Nanobody design against a Medicago truncatula paired amphipathic helix protein

The target is a paired amphipathic helix protein from Medicago truncatula, possibly a single domain of it: MKPQKMKRIYANRPVVDYEYVARYVMKVKTRFQHAGHVYSSFLDILQMYRQKEKNLDEVIREVAILFQGHDDLIHEFANFLPLRG

The starting nanobody, numbered sequentially along the chain, is: QVQLVESGGGSVQAGGSLRLSCAASGSTSSIKIMGWFRQAPGKEREGVAALDVGDGRTYYANSVKGRFTVSLDNAKNTVYLQMNSLKPEDTALYYCAAGENSDILFAALGLLDYWGQGTQVTVSA

The two are predicted to dock like this:
């Protein structure tokens, strides 16, 4: 039971690696290829978080607003955050 | 501030192995992620491997999975890249980088705070 239960739990979490991130970034770029300011705003939000000009709550809110209507992008973004533990 | 110094580069024949080192010094307690990047002539810099300092989780580009291993010696603040089964297409300038308020997303985007000067790896056919 425990080995099977651990396999099932593990299989329900996406594996975040370089390929997962690369596919996510390309998906964002492609989704907004005709609204290029969206991708650049996404990068700006990340830069401000890195520079401690925005906290994690601000980043989550702003990304959700920026990607409004694109729930798959918002959900996948949450997989990178430390709050997804 | 943090300084990163790479070493261990060199020339080997295809199939050979090399071990790169990246020694971190300075205010290293705030580092959250460390990673290895490479840039071949005429190509864009690309992420190779990364390690989350907090939980030890490792990440690899598909092109190096199974051949490269990243590891951390906490006592020495040194990250290693063990490169086995080297191929000519692994020839590149290899950089170490580190981030303070960063994770795998930032590492994959190259949005890291500190960068080394690089160490050359050359793999001949």
């Amino acid at each position: 039971m425990k080995p099977q239960k651990m396999k099932r739990i593990y299989a329900n979490r996406p594996v975040v690696d370089y390929e997962y991130v690369a596919r996510y970034v390309m998906k964002v770029k492609t989704r907004f290829q005709h609204a290029g300011h969206v991708y650049s705003s996404f990068l700006d939000i990340l830069q401000m978080y890195r520079q401690k000009e925005k906290n994690l709550d601000e980043v989550i809110r702003e990304v959700a607003i920026l990607f409004q209507g694109h729930d798959d992008l918002i959900h996948e973004f949450a997989n990178f955050l430390p709050l997804r533990g | 501030q943090v300084q990163l110094v790479e070493s261990g580069g060199g020339s080997v024949q295809a199939g050979g192995s090399l071990r790169l080192s990246c020694a971190a010094s300075g205010s290293t307690s705030s580092i959250k992620i460390m990673g290895w990047f490479r840039q071949a002539p005429g190509k864009e810099r690309e992420g190779v491997a990364a390690l989350d300092v907090g939980d030890g989780r490792t990440y690899y580009a598909n092109s190096v999975k199974g051949r490269f291993t990243v590891s951390l010696d906490n006592a020495k603040n040194t990250v290693y890249l063990q490169m086995n089964s080297l191929k000519p297409e692994d020839t590149a300038l290899y950089y170490c980088a580190a981030g303070e308020n960063s994770d795998i997303l930032f590492a994959a985007l190259g949005l890291l705070d500190y960068w080394g000067q690089g160490t050359q790896v050359t793999v001949s056919a």

All structures and binding outcomes here are computational estimates, and none has been measured.

The first variant makes two swaps, Y59→K in CDR2 and L111→V in CDR3. Y59 rests against the target's D17 and Y18, and L111 against its L46. Predicted affinity falls sharply, and the starting design stays. The model cannot place the variant reliably. Losing an aromatic ring and shortening a hydrophobic side chain could each be costly, but the pair does not separate them.

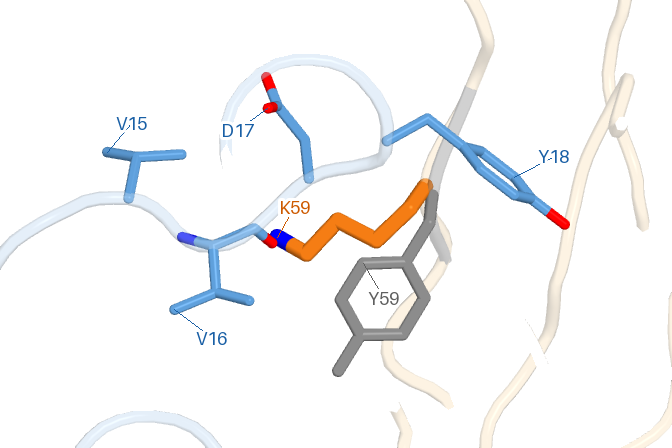
Y59→K laid onto the earlier pose near target V15, V16, D17 and Y18, with the old side chain gray, the new one orange and target residues blue. Each close-up shows one of several predicted models, with close polar atoms joined by dashes; the discussion ignores those that don't recur across predictions.

A50→E changes a CDR2 alanine that only grazes the target's Y18. The calculation disfavors it. E50 gains no firmer hold on Y18, and the hydrogen bond from binder N101 to the backbone of target Y49 disappears. A longer, charged side chain here may disturb how CDR3 sits.

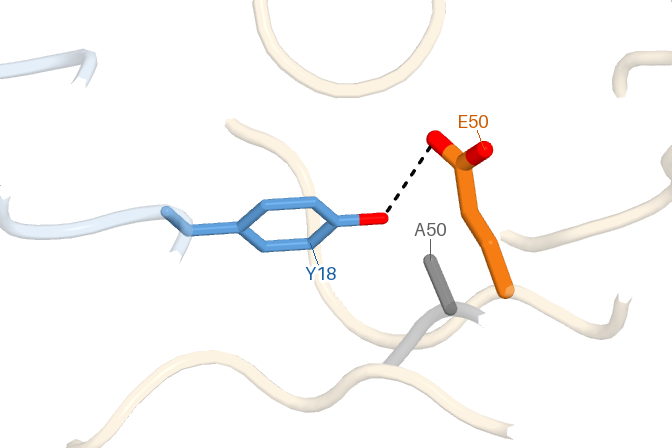
A50→E beside target Y18.

F106→Y adds a hydroxyl to a CDR3 ring that lies against target L46, Y49 and R50. The modelled interface deteriorates badly, with no dependable binding arrangement left. Since this is the only swap, the site probably lacks either room or a polar partner for the hydroxyl.

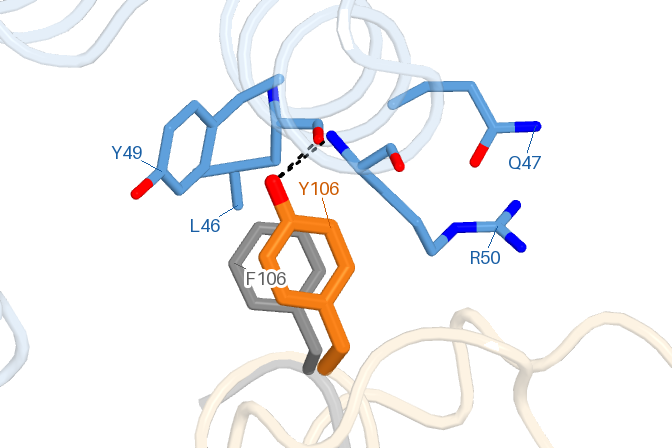
F106→Y with target L46, Q47, Y49 and R50.

Next, A50→K is paired with D113→E in CDR3. A50 is at the fringe of target Y18, while D113 forms a salt bridge with target R50. Computed binding goes down steeply, and the nanobody's placement becomes uncertain. Glutamate keeps the charge but may reach too far for the bridge. Lysine, like glutamate before it, may also be too large at position 50.

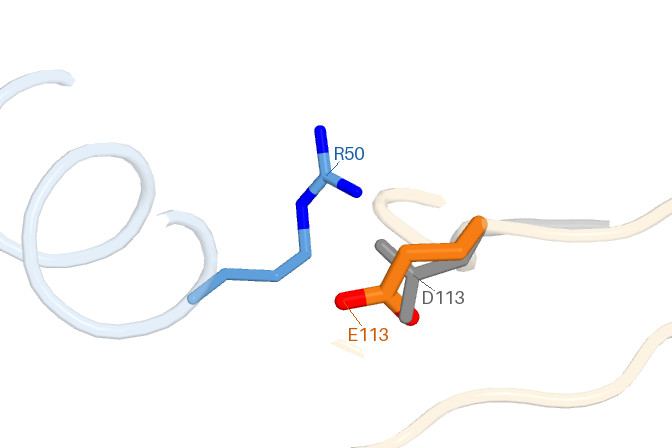
D113→E laid onto the earlier pose near target R50.

N101→Y and A108→L both enlarge CDR3 residues. N101 hydrogen-bonds to the backbone of target Y49, and A108 sits against target Y18 and V21. This variant is strongly disfavored by the calculation and yields no trustworthy complex. Tyrosine is unlikely to reproduce the asparagine's hydrogen bond, though the leucine's share in the result is unknown.

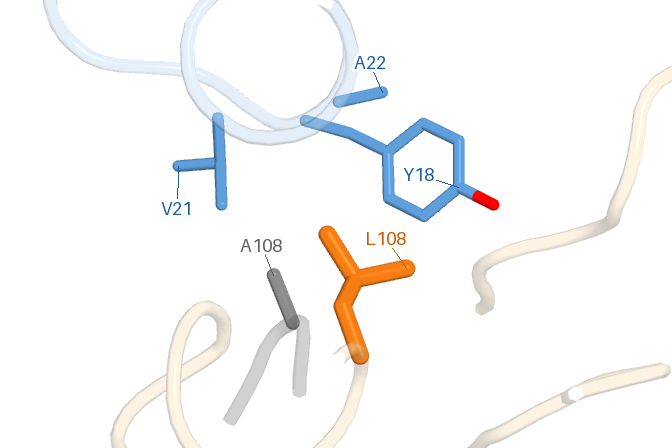
A108→L with target Y18, V21 and A22.

L105→I and L111→I replace two CDR3 leucines with their isomer. L105 contacts target F77 and F80, and L111 contacts target L46. Predicted affinity falls a long way, and the model settles on no clear pose. Isoleucine is similarly hydrophobic but branches closer to the backbone, so shape probably matters at one or both positions.

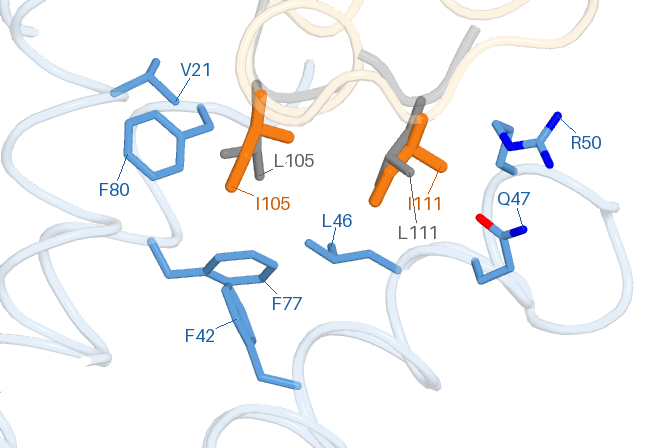
L105→I and L111→I among target V21, F42, L46, Q47, R50, F77 and F80.

Another CDR3 variant combines L105→Y and A107→Y. L105 leans on target F77 and F80, whereas A107 just brushes target Y18. Computed binding goes down. No reliable pose emerges to explain this, although two added rings may crowd the loop.

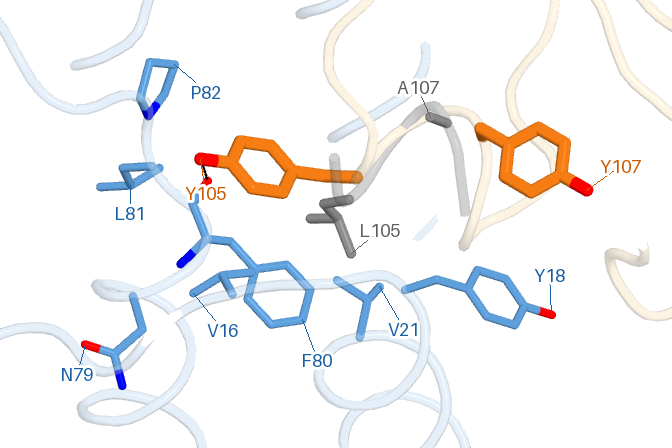
L105→Y and A107→Y near target V16, Y18, V21, N79, F80, L81 and P82.

A108→L returns, now with S102→G in the same loop. A108 touches target Y18 and V21, and S102 makes only glancing contact with target R50. The modelled interface deteriorates. L108 keeps the alanine's partners and reaches target D17, but G102 has no lasting contact and binder N101 loses its hydrogen bond to Y49. Glycine may loosen the loop enough to outweigh the added packing.

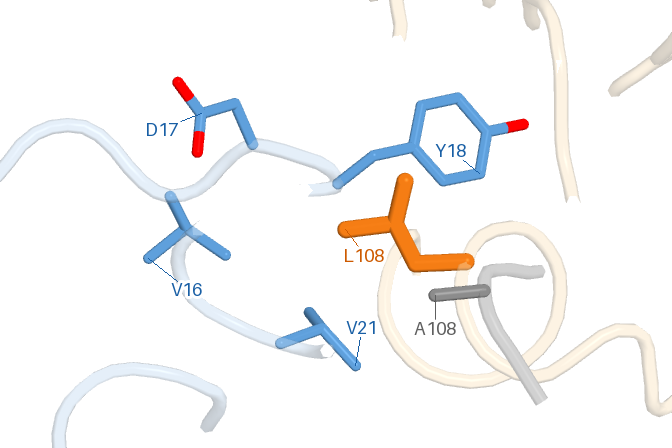
A108→L with target V16, D17, Y18 and V21.

T28→I in CDR1 and E100→R in CDR3 change residues that have no consistent contact with the target. The pair is disfavored by the calculation. Neither new side chain engages the target, and the N101 hydrogen bond is again lost. The effect appears indirect, perhaps from reversing a charge next to N101.

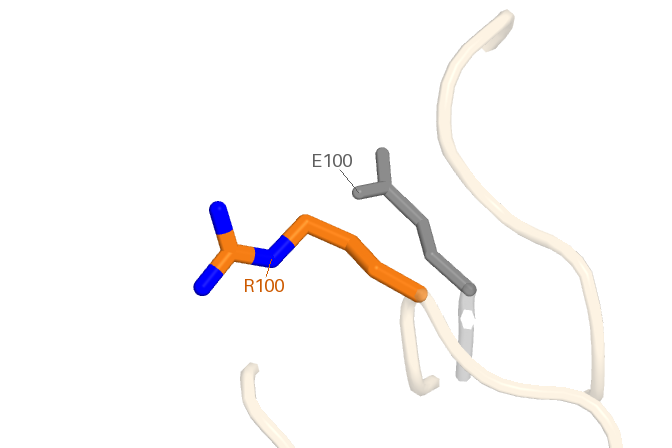
E100→R, with no target residue close enough to draw.

D103→Y replaces a CDR3 aspartate that lightly touches target F80. Predicted affinity falls. The new ring lies against target Y49 and P82, but the hydrogen bond between N101 and Y49 is gone. The ring may gain its contacts at the expense of the loop's fit. The starting design is still the best design so far.

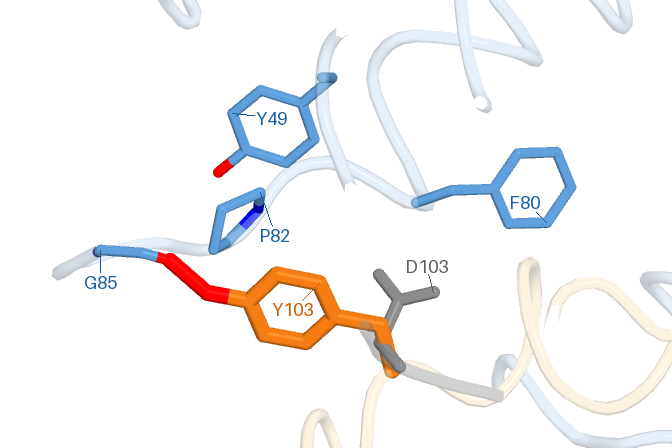
D103→Y with target Y49, F80, P82 and G85.

F106→L is then combined with A108→L. F106 covers target L46, Y49 and R50, and A108 meets target Y18 and V21. The modelled interface improves, making this the best design so far, and both swaps carry forward. L106 keeps Y49 and R50, while L108 spreads over V16, D17, Y18 and V21. Backbone hydrogen bonds appear from binder A49 and A50 to target Y18, and from binder N62 to target E19. Meanwhile, binder Y59 and I104 ease off Y18, and L109 leaves target V25.

The nanobody seems to reseat itself, perhaps because one side chain shrinks as the other grows. A108→L was disfavored with its earlier partners, and F106→L is not tried alone, so the gain belongs to the pair.

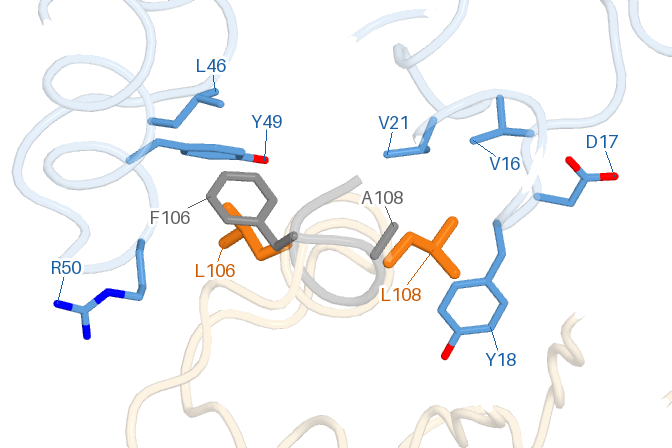
A108→L and F106→L with target V16, D17, Y18, V21, L46, Y49 and R50.

From this design, L106→I and L111→N alter the leucine on target Y49 and R50 and the leucine on target L46. Computed binding drops heavily, and the model finds no convincing placement. A polar amide is a poor match for L46, and isoleucine's early branch may fit badly at 106. Either could be responsible.

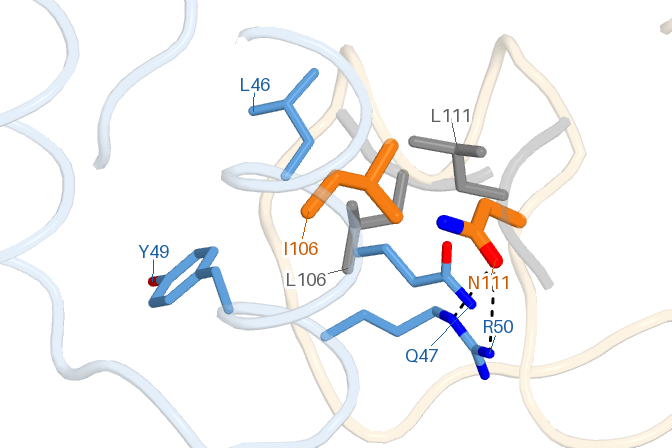
L106→I and L111→N with target L46, Q47, Y49 and R50.

Y59→N is tried together with L111→I. Y59 now only skims target V16 and Y18, while L111 still rests on target L46. The calculation strongly disfavors the variant. N59 contacts D17 and Y18, I111 contacts L46, Q47 and R50, and binder L105 and L106 also reach L46. However, the hydrogen bonds from binder A50 to Y18, the N62 backbone to E19, and N101 to Y49 all vanish. The extra packing apparently does not make up for that loss.

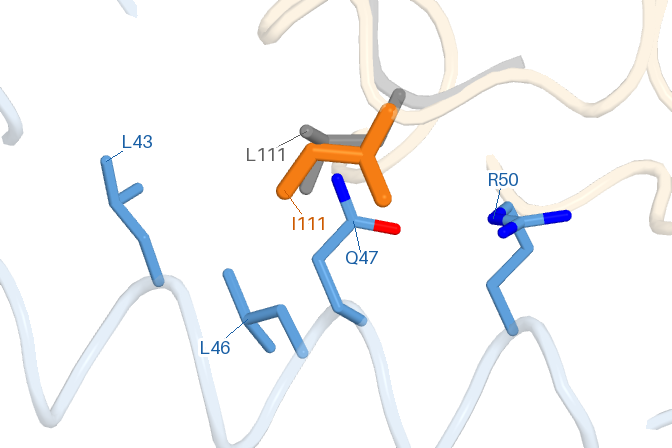
L111→I with target L43, L46, Q47 and R50.

L106→V shortens the side chain that lies on target Y49 and R50. Predicted affinity falls, so leucine stays. Valine keeps both partners, binder I104 gains target V16, and binder L105 gains target V21 and L46. These contacts do not explain the decline, but the smaller, β-branched side chain may fill the site less well.

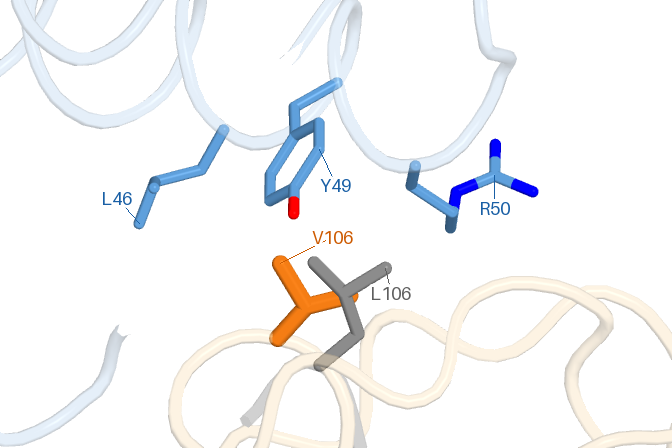
L106→V with target L46, Y49 and R50.

L108→Y puts an aromatic ring in place of the leucine spanning target V16, D17, Y18 and V21. Computed binding goes up greatly, and this becomes the best design so far. Y108 keeps Y18 and V21 and turns along the helix toward A22 and V25. Binder Y59 and I104 regain Y18, and binder E100 forms a salt bridge with target K52, although the backbone hydrogen bonds from A49, A50 and N62 are lost. This single swap accounts for the gain, probably because a broad ring covers the hydrophobic helix face better than leucine does.

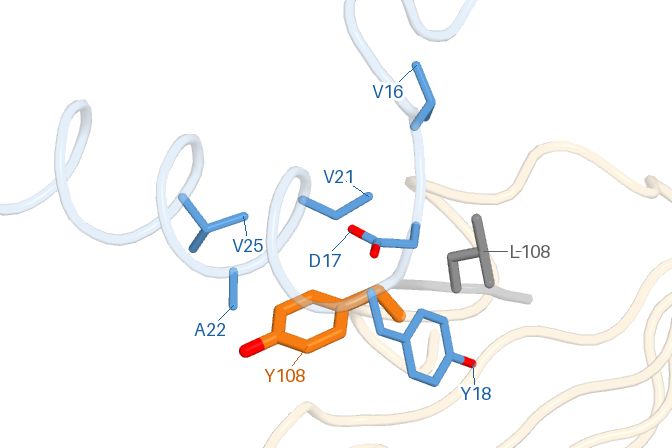
L108→Y with target V16, D17, Y18, V21, A22 and V25.

With Y108 in place, T28→I is paired with D103→N. T28 has no steady partner on the target, and D103 lies loosely beside target Y49, F80 and L81. Predicted affinity rises, and both swaps are kept. N103 hydrogen-bonds to the backbone of F80, binder I104 gains target V16, and I28 remains out of contact. Unlike a charged aspartate, asparagine can donate a hydrogen bond to a backbone carbonyl. That makes it the likelier contributor, though neither swap is tested alone.

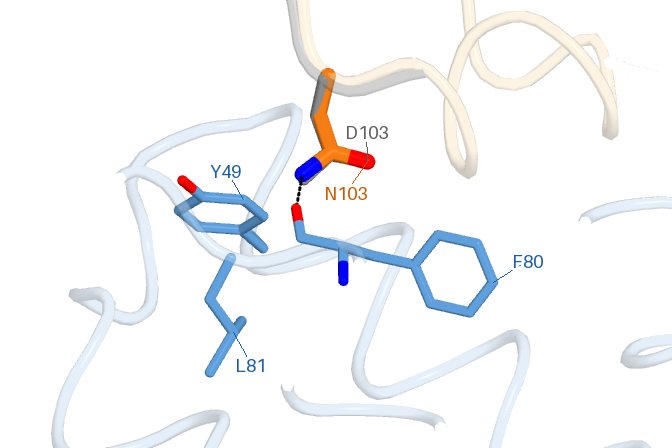
D103→N with target Y49, F80 and L81.

This last variant is the best overall, with a confidently modelled interface and much higher predicted affinity than the start. It carries T28→I, D103→N, F106→L and A108→Y: QVQLVESGGGSVQAGGSLRLSCAASGSISSIKIMGWFRQAPGKEREGVAALDVGDGRTYYANSVKGRFTVSLDNAKNTVYLQMNSLKPEDTALYYCAAGENSNILLAYLGLLDYWGQGTQVTVSA

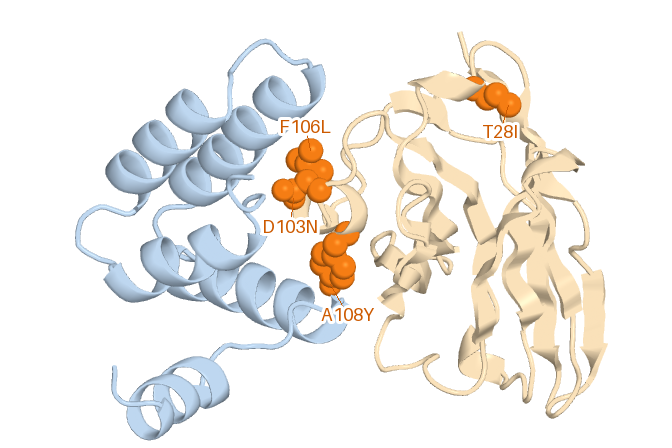
The whole final complex, with the target pale blue, the binder pale orange and the side chains that differ from the start as orange spheres.

The predictions favor a binder that lays a hydrophobic CDR3 across the target's helices. The clearest preference is for tyrosine at binder position 108, covering target Y18, V21, A22 and V25. Beside it, I104 covers target V16, D17, Y18 and V21, and Y59 in CDR2 adds to the packing on Y18. Leucines supply the rest of the core, with L105 on target L46, F77 and F80, L106 on L46, Y49 and R50, L109 on V25 and L43, and L111 on L46.

Around that core, the favored model has complementary polar groups. Binder D113 pairs with target R50, E100 with K52, and framework K65 with D17, while the small amide of N103 bonds to the F80 backbone.

Single swaps argue against tyrosine or valine at 106, tyrosine at 103 and glutamate at 50. Every variant that replaces Y59, L105, L111 or D113 is also disfavored, as are those with R100, Y101, G102 or Y107, but these changes all come in pairs and the evidence on each is weaker. Overall, the calculations favor keeping the leucines' shape and the charge pairs, and adding bulk at 108, where the target's helix has hydrophobic surface left to cover.